# Reading a nanobody interface on IQGAP1

The starting design is a 124-residue nanobody (VHH) with no well-defined position on its target, a segment of the ras GTPase-activating-like protein IQGAP1. Nothing here was tested at the bench: all structures and effects on binding are a model's predictions.

Target sequence: MCCLFELLGLAAVTRINAAIRMGNSEKTMAEMMNPEAQLPEVYAFAADLYQKELATLQQQSHDGNLTHLELSVAVEMFSSVALINRALDSGDVSTVWKQ

Starting nanobody: QVQLVESGGGLVQPGGSLRLSCAASGFTSSIKWMAWFRQAPGKEREGVSWLNIDDGFTTYVDSVKDRFTISRHNANNTVYLQMNMLKPEDTAIYYCAASTSEAASVRASRYDYWGQGTQVTVSS

The predicted pose of the binder on its target:
């Protein structure tokens, strides 16, 4: 058993995995925003993208659970994809350079 | 620019309720997120609740889930924090904050505009 912050982080990861399995994009988004999850920034407009892609990764995982590292990497990647897609749709490519 | 004014703080007994208000004025069309943060004496400022202006998405820190509710009245650019079942641990200065970034940031450093804060004291 780790320090209090590591315990809270493990509980947050468990709730994220449960929300992904439930298929509720709003619940998954809420759990990812929780400060105890310690994840990269997420974008509300991309809630459905996160749910769809994280569920796919979860189904492909060894034990049906994503680790904190796997979640962090995936969230950063999907956030970048979401920003790029929106910039392409709007014709505004200035945000692409930040990803 | 944007100005934020909090009200509704005060002294309340454990188990009691308070409703905080944050009135936004100025160039409020640029605001994408509004949030409540709090700071207890000798502690770091911590986020409490977050609201996305465009779609109404809300979230909360675990310690206040099911007790606090963030809400908004579109007509007057006012955000509320309904605080129920208050505990001594909720004692803090509560700050309203606003961000013009679309990122769903929980970090205080990503918030551009701040109110001056309102004191909430939960004590018997």
């Amino acid at each position: 058993m780790c320090c209090l912050f590591e315990l809270l982080g493990l509980a947050a990861v468990t709730r994220i995995n449960a929300a992904i399995r439930m298929g509720n994009s709003e619940k998954t988004m809420a759990e990812m925003m929780n400060p105890e999850a310690q994840l990269p920034e997420v974008y509300a407009f991309a809630a459905d993208l996160y749910q769809k892609e994280l569920a796919t990764l979860q189904q492909q995982s060894h034990d049906g659970n994503l680790t904190h590292l796997e979640l962090s990497v995936a969230v950063e990647m999907f956030s970048s994809v979401a920003l790029i897609n929106r910039a392409l749709d709007s014709g505004d490519v200035s945000t692409v350079w930040k990803q | 620019q944007v100005q934020l004014v909090e009200s509704g703080g005060g002294l309340v007994q454990p188990g009691g309720s308070l409703r905080l208000s944050c009135a936004a004025s100025g160039f409020t069309s640029s605001i994408k997120w509004m949030a409540w943060f709090r700071q207890a004496p000798g502690k770091e400022r911590e986020g409490v609740s977050w609201l996305n202006i465009d779609d109404g998405f809300t979230t909360y820190v675990d310690s206040v889930k099911d007790r606090f509710t963030i809400s908004r009245h579109n007509a007057n650019n006012t955000v509320y924090l309904q605080m129920n079942m208050l505990k001594p641990e909720d004692t803090a200065i509560y700050y309203c904050a606003a961000s013009t970034s679309e990122a769903a940031s929980v970090r205080a450093s990503r918030y551009d505009y701040w109110g001056q804060g309102t004191q909430v004291t939960v004590s018997s």

Residues are numbered sequentially along each chain, not by an antibody scheme. Each round makes one or more replacements in the parent, the best design so far, and is judged against it.

## The CDR2 and CDR3 loops

What does A104I do in the nanobody's CDR3, where the original alanine has no reliable contacts? The replacement is predicted to impair binding. The nanobody still has no settled position, so contacts cannot explain the result, and the starting design remains the parent.

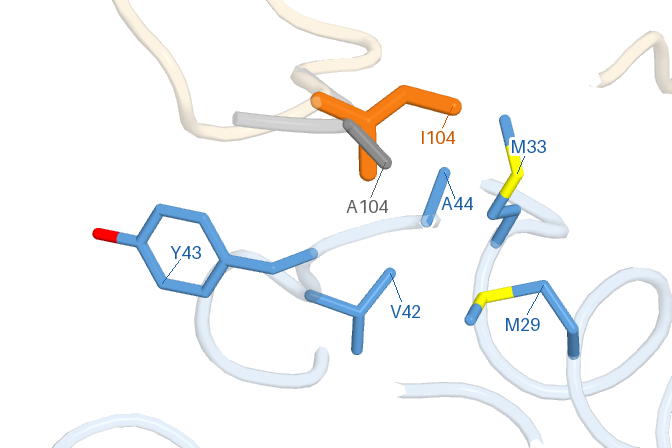
A104I near target M29, M33, V42, Y43 and A44, with the old side chain gray, the new one orange and target residues blue. These views use one predicted model apiece and draw its polar contacts as dashes; some don't hold up in repeat predictions, and the text doesn't count them.

How do D55Y and T59N fare together in CDR2, where neither old residue has an identifiable partner? The pair is predicted to improve binding and is carried forward. A defined pose appears: Y55 lies against target F45, while N59 rests on target A30 and hydrogen-bonds to its backbone. An aromatic ring plausibly suits F45 better than a charged aspartate, and an amide suits a backbone, but this round cannot divide the credit.

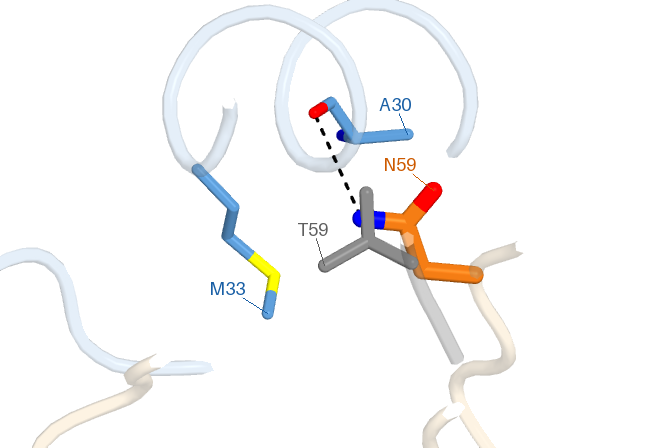
T59N with target A30 and M33.

The nanobody's F57, also in CDR2, now lies across the target helix bearing E26, M29, A30 and M33. What happens when F57Y adds a hydroxyl to its ring? The prediction is that binding is severely impaired. The pose becomes uncertain again, perhaps because this largely nonpolar patch accommodates a polar tip poorly. F57 stays.

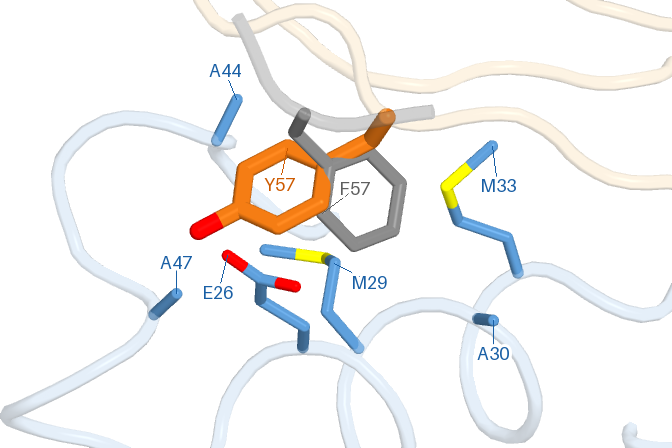
F57Y with target E26, M29, A30, M33, A44 and A47.

In CDR3, R107 only grazes target P35. What comes of shortening it with R107A? This is predicted to improve binding, and it joins the parent. A107 settles against P35, suggesting that a methyl group fits the proline's nonpolar ring better than a long, charged side chain.

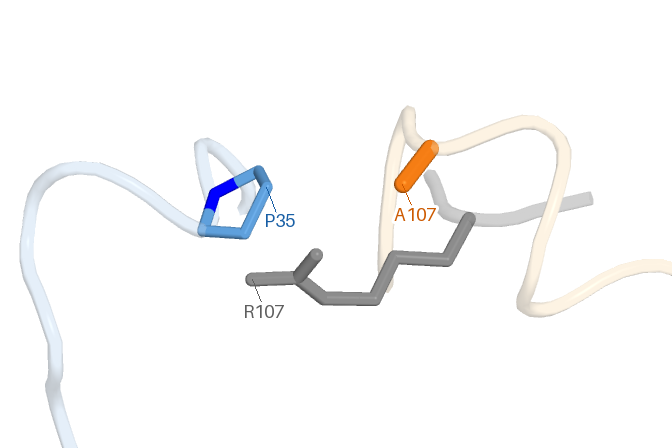
R107A with target P35.

## Around target A30 and M33

In this parent, the nanobody's F57 reaches target A44 as well as E26, M29, A30 and M33. How does F57Y behave here? It is again predicted to impair binding sharply and is dropped. No dependable pose remains, so the change in CDR3 does not seem to make the hydroxyl acceptable.

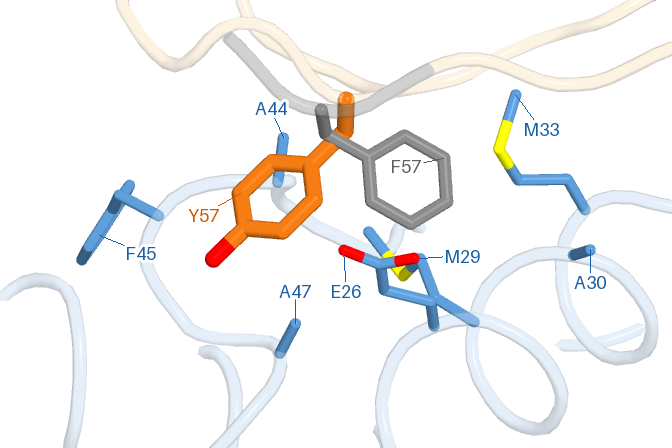
F57Y with target E26, M29, A30, M33, A44, F45 and A47.

The nanobody's N59 now sits against target A30 and M33. What if N59T restores the original threonine? The reversal is predicted to impair binding, so N59 stays. T59 keeps those partners and even hydrogen-bonds to the A30 backbone, but the nanobody shifts. Its W50 gains contact with target P35, Y55 with A44, and F57 with A47. Meanwhile, its W33 leaves target A44, and both F57 and V106 leave M33. The new bond apparently does not repay that lost packing.

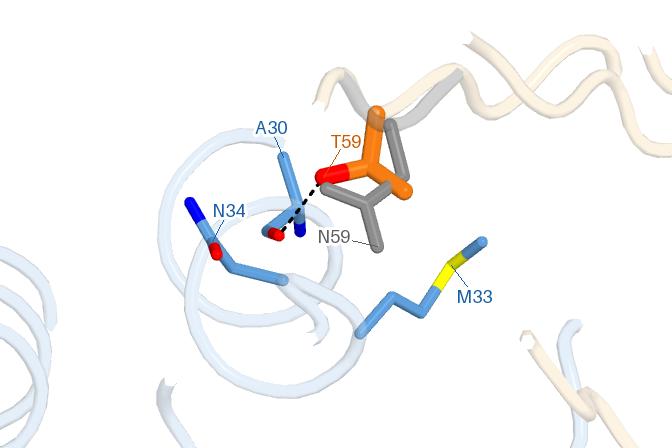
N59T with target A30, M33 and N34, showing the old binder laid onto the new pose.

S105 in CDR3 brushes target M33 and P35. What does the extra methyl group of S105T bring? It is predicted to impair binding, and serine is retained. T105 makes no consistent contact with the target. A branched side chain may disturb the loop, though such faint contacts explain little.

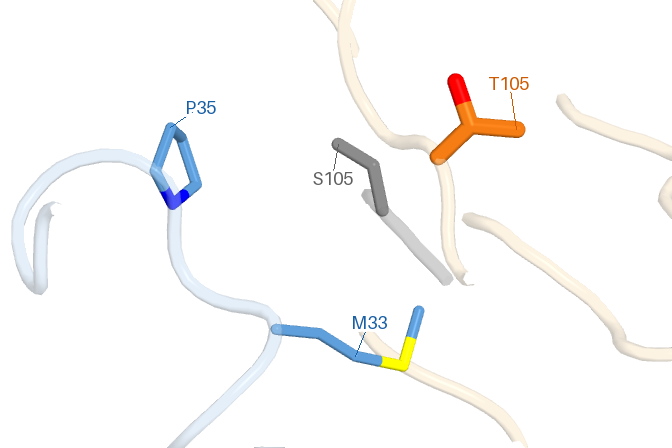
S105T with target M33 and P35.

The nanobody's W33, in CDR1, presses against target M33 and A44. How does W33V fare? Valine is predicted to impair binding greatly and is discarded. The complex loses its defined arrangement, probably because valine, although hydrophobic, cannot span the surface that tryptophan covers.

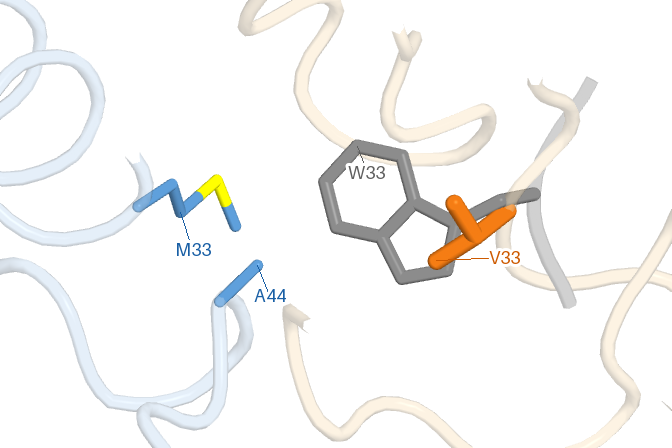
W33V with target M33 and A44.

The nanobody's F57 covers target E26, M29, A30, M33 and A44. Its A104 touches target M33 and V42, with a backbone-to-backbone hydrogen bond to V42. What follows from combining F57V and A104Y? Together they are predicted to impair binding heavily, and neither is kept. The nanobody can no longer be placed reliably. Valine may leave a gap, or tyrosine may crowd a close backbone approach, as isoleucine may have done at 104. The two effects cannot be separated.

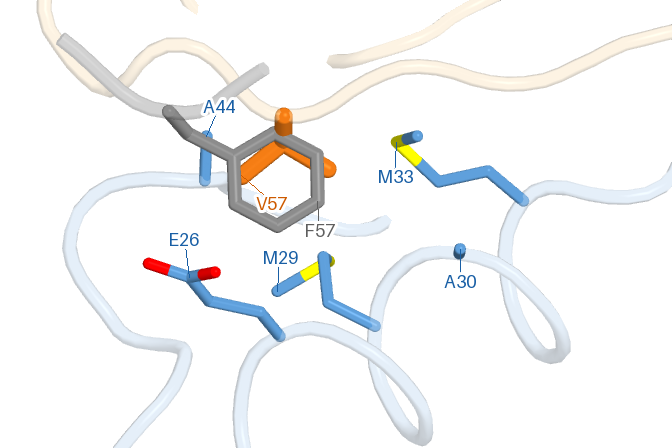
F57V with target E26, M29, A30, M33 and A44.

## Target F45, R86 and the edge of the helix

The nanobody's Y55 leans on target F45 and now hydrogen-bonds to target R86. What is the effect of Y55A? Binding is predicted to stay about the same, and the parent keeps tyrosine. A55 touches target A44 instead. The ring and its hydrogen bond therefore seem dispensable here, a reminder that a visible contact need not contribute much.

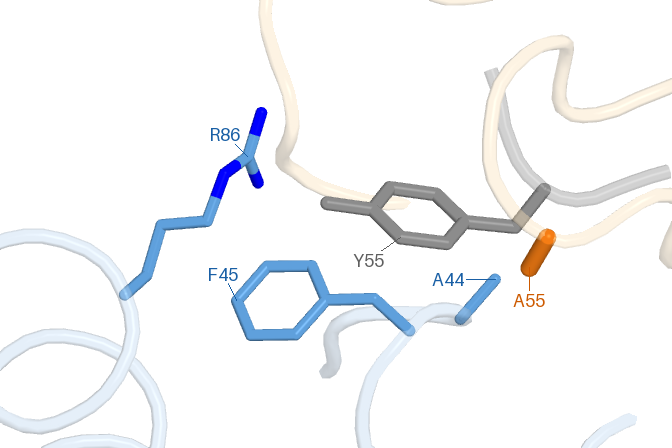
Y55A with target A44, F45 and R86.

V106 in CDR3 rests on target M33. What happens when V106T exchanges one methyl group for a hydroxyl? This small replacement is predicted to improve binding greatly and enters the parent. T106 still packs against M33, and their backbones now share a hydrogen bond. Since that bond does not use the new hydroxyl, the effect is probably indirect: threonine may favor a loop shape that brings the backbones together while preserving valine's fit.

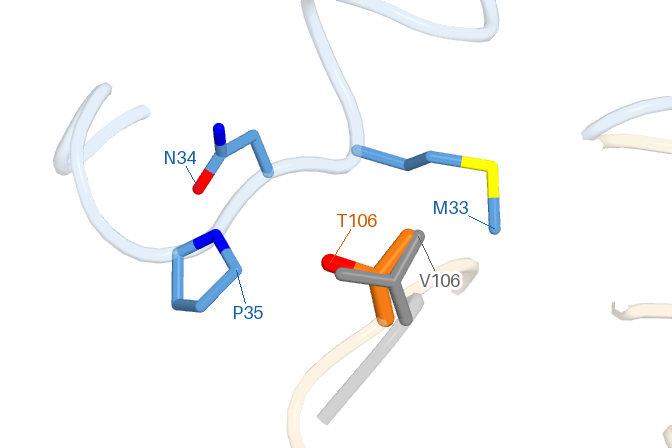
V106T with target M33, N34 and P35.

The nanobody's F57 still spans target E26, M29, A30, M33 and A44, and its S105 skims M33 and P35. How do F57I and S105N do as a pair? They are predicted to impair binding substantially, leaving the parent unchanged. I57 reaches only M29 and A44, N105 just grazes M33, and T106 loses its backbone bond to M33. Isoleucine may be a poor substitute for a flat ring, but asparagine could also unsettle CDR3.

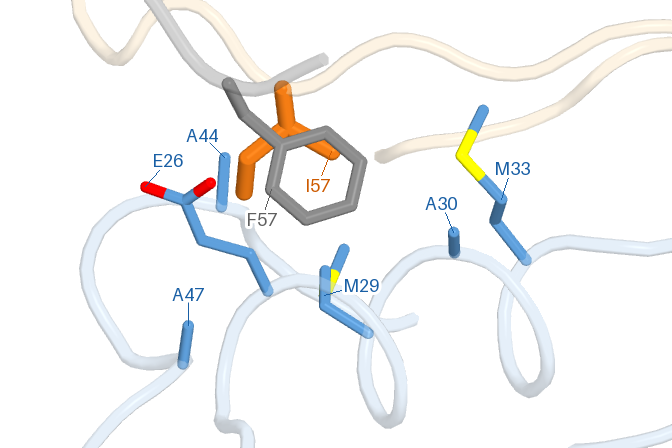
F57I with target E26, M29, A30, M33, A44 and A47.

With F57 on that same patch and N59 against target A30 and M33, what do F57Y and N59T produce together? Their predicted effect is to impair binding severely, and both are set aside. Y57 hydrogen-bonds to the target E26 backbone and packs on E26, M29, M33 and A44, but no longer on A30. T59 touches only A30, and the T106 backbone bond to M33 disappears. Each replacement was unfavorable alone in an earlier parent, so both may contribute.

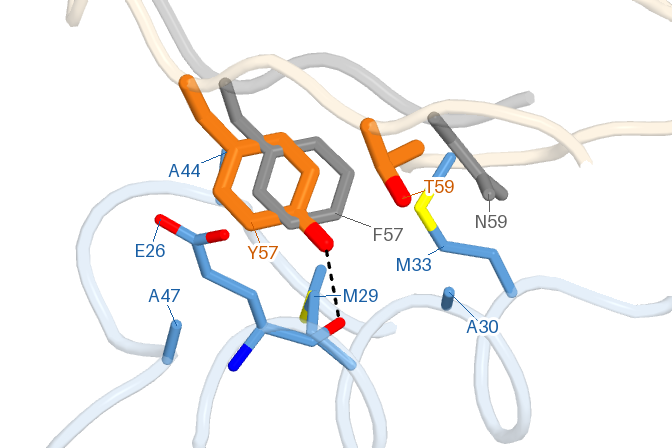
F57Y and N59T with target E26, M29, A30, M33, A44 and A47.

## The target loop from E41 to F45 and the helix beside it

R110 in CDR3 makes only glancing contact with target E41. What does removing its side chain through R110G do? It is predicted to impair binding markedly, so arginine stays. G110 has no stable partner on the target. The nanobody's A103 gains contact with target Y43, but the Y55 bond to R86, the N59 contact with M33 and the T106 backbone bond all vanish. Such scattered losses suggest that arginine supports the loop's shape, or that glycine makes it too flexible. Attraction to the acidic E41 may also matter.

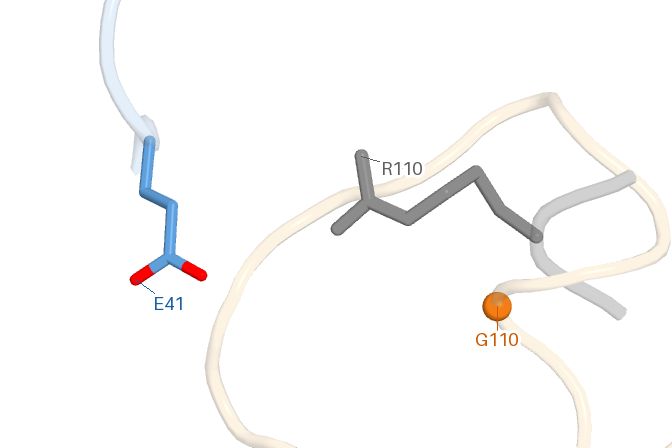
R110G with target E41.

The nanobody's W33 contacts target M33 and A44, while its Y55 meets F45 and bonds to R86. What results from W33F with Y55N? The combination is predicted to impair binding badly and is not adopted. No clear pose survives. The earlier tolerance of alanine at 55 and the cost of valine at 33 point toward the loss of tryptophan, although asparagine may carry its own penalty.

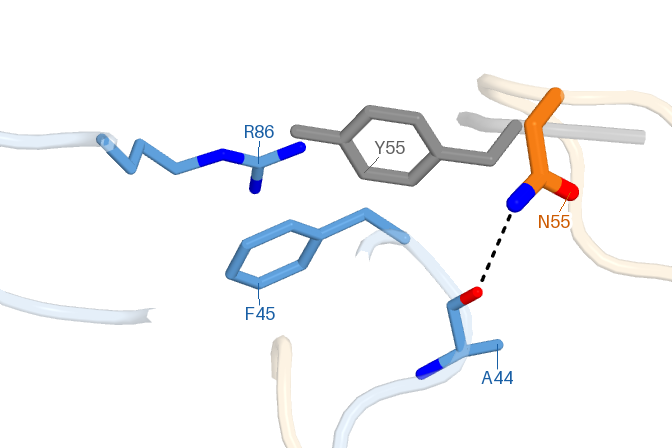
Y55N with target A44, F45 and R86.

N52 in CDR2 nestles against target A44. How does the longer, charged side chain of N52R fare? Binding is predicted to be strongly impaired, and N52 remains. R52 finds no lasting contact, while Y55 loses its bond to target R86 and N59 slips off target M33. Arginine is probably too large for this spot and displaces its neighbors in the loop.

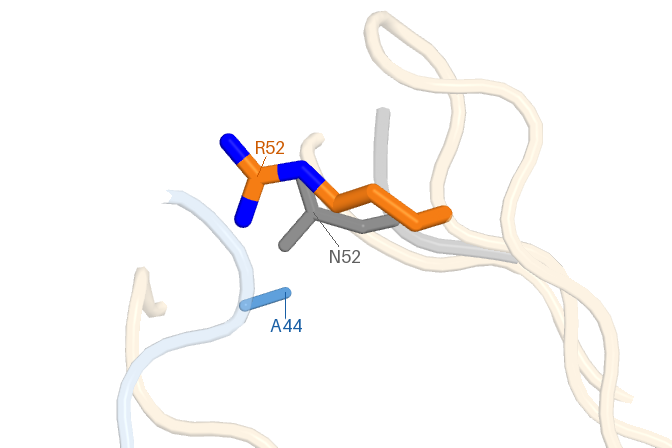
N52R with target A44.

F57 lies over target E26, M29, A30, M33 and A44 in a parent that carries T106. What does F57Y do by itself in this setting? Once more it is predicted to impair binding severely, and phenylalanine is kept. Y57 hydrogen-bonds to the backbones of E26 and A30 and packs on E26, M29, M33 and A44. However, the packing on A30 is lost, as is the N59 contact with M33. Accommodating the hydroxyl seems to cost more in fit than its bonds return.

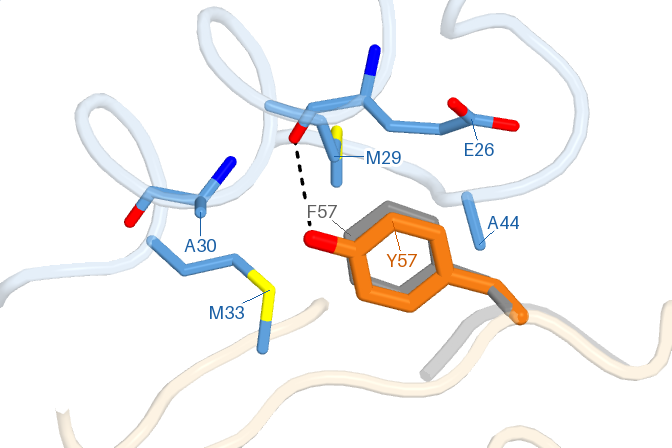
F57Y with target E26, M29, A30, M33 and A44.

## What this surface asks of a binder

The best design carries D55Y, T59N, V106T and R107A. It has a confidently modelled interface and is predicted to bind far better than the start.

Final nanobody: QVQLVESGGGLVQPGGSLRLSCAASGFTSSIKWMAWFRQAPGKEREGVSWLNIDYGFTNYVDSVKDRFTISRHNANNTVYLQMNMLKPEDTAIYYCAASTSEAASTAASRYDYWGQGTQVTVSS

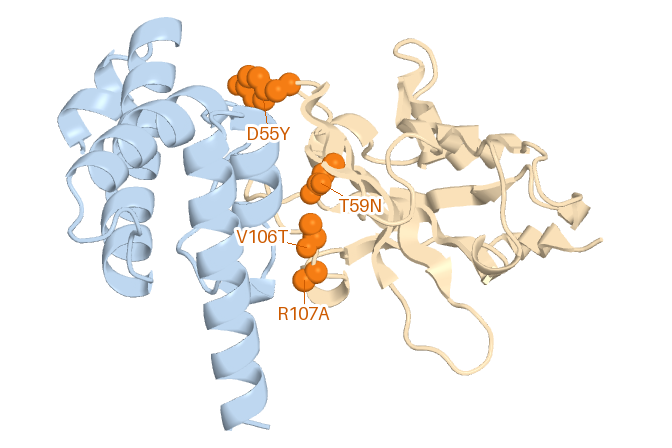
The final complex, with the target pale blue, the binder pale orange and side chains that differ from the start as orange spheres.

The predictions favor close, mostly nonpolar packing around target M33 and A44. On the nanobody, that means a broad tryptophan at 33 and a phenylalanine without a polar tip at 57, flanked by compact asparagines at 52 and 59. Position 55 is more forgiving, accepting tyrosine or alanine.

In CDR3, they favor small residues that let the loop approach closely: A104 and T106 form backbone bonds to target V42 and M33, S105 sits between them, and A107 meets target P35. R110 appears to matter despite its slight contact. The nanobody's E102 packs on target Y43 and forms a salt bridge with R86, its A103 touches target E41, and its framework K65 sits near the like-charged target K27, but none of these positions was varied.

The predictions argue against shrinking W33, adding a hydroxyl at 57, enlarging 52, 104 or 105, and putting glycine at 110. They also disfavor gaining a side-chain hydrogen bond at the expense of packing around target A30 and M33.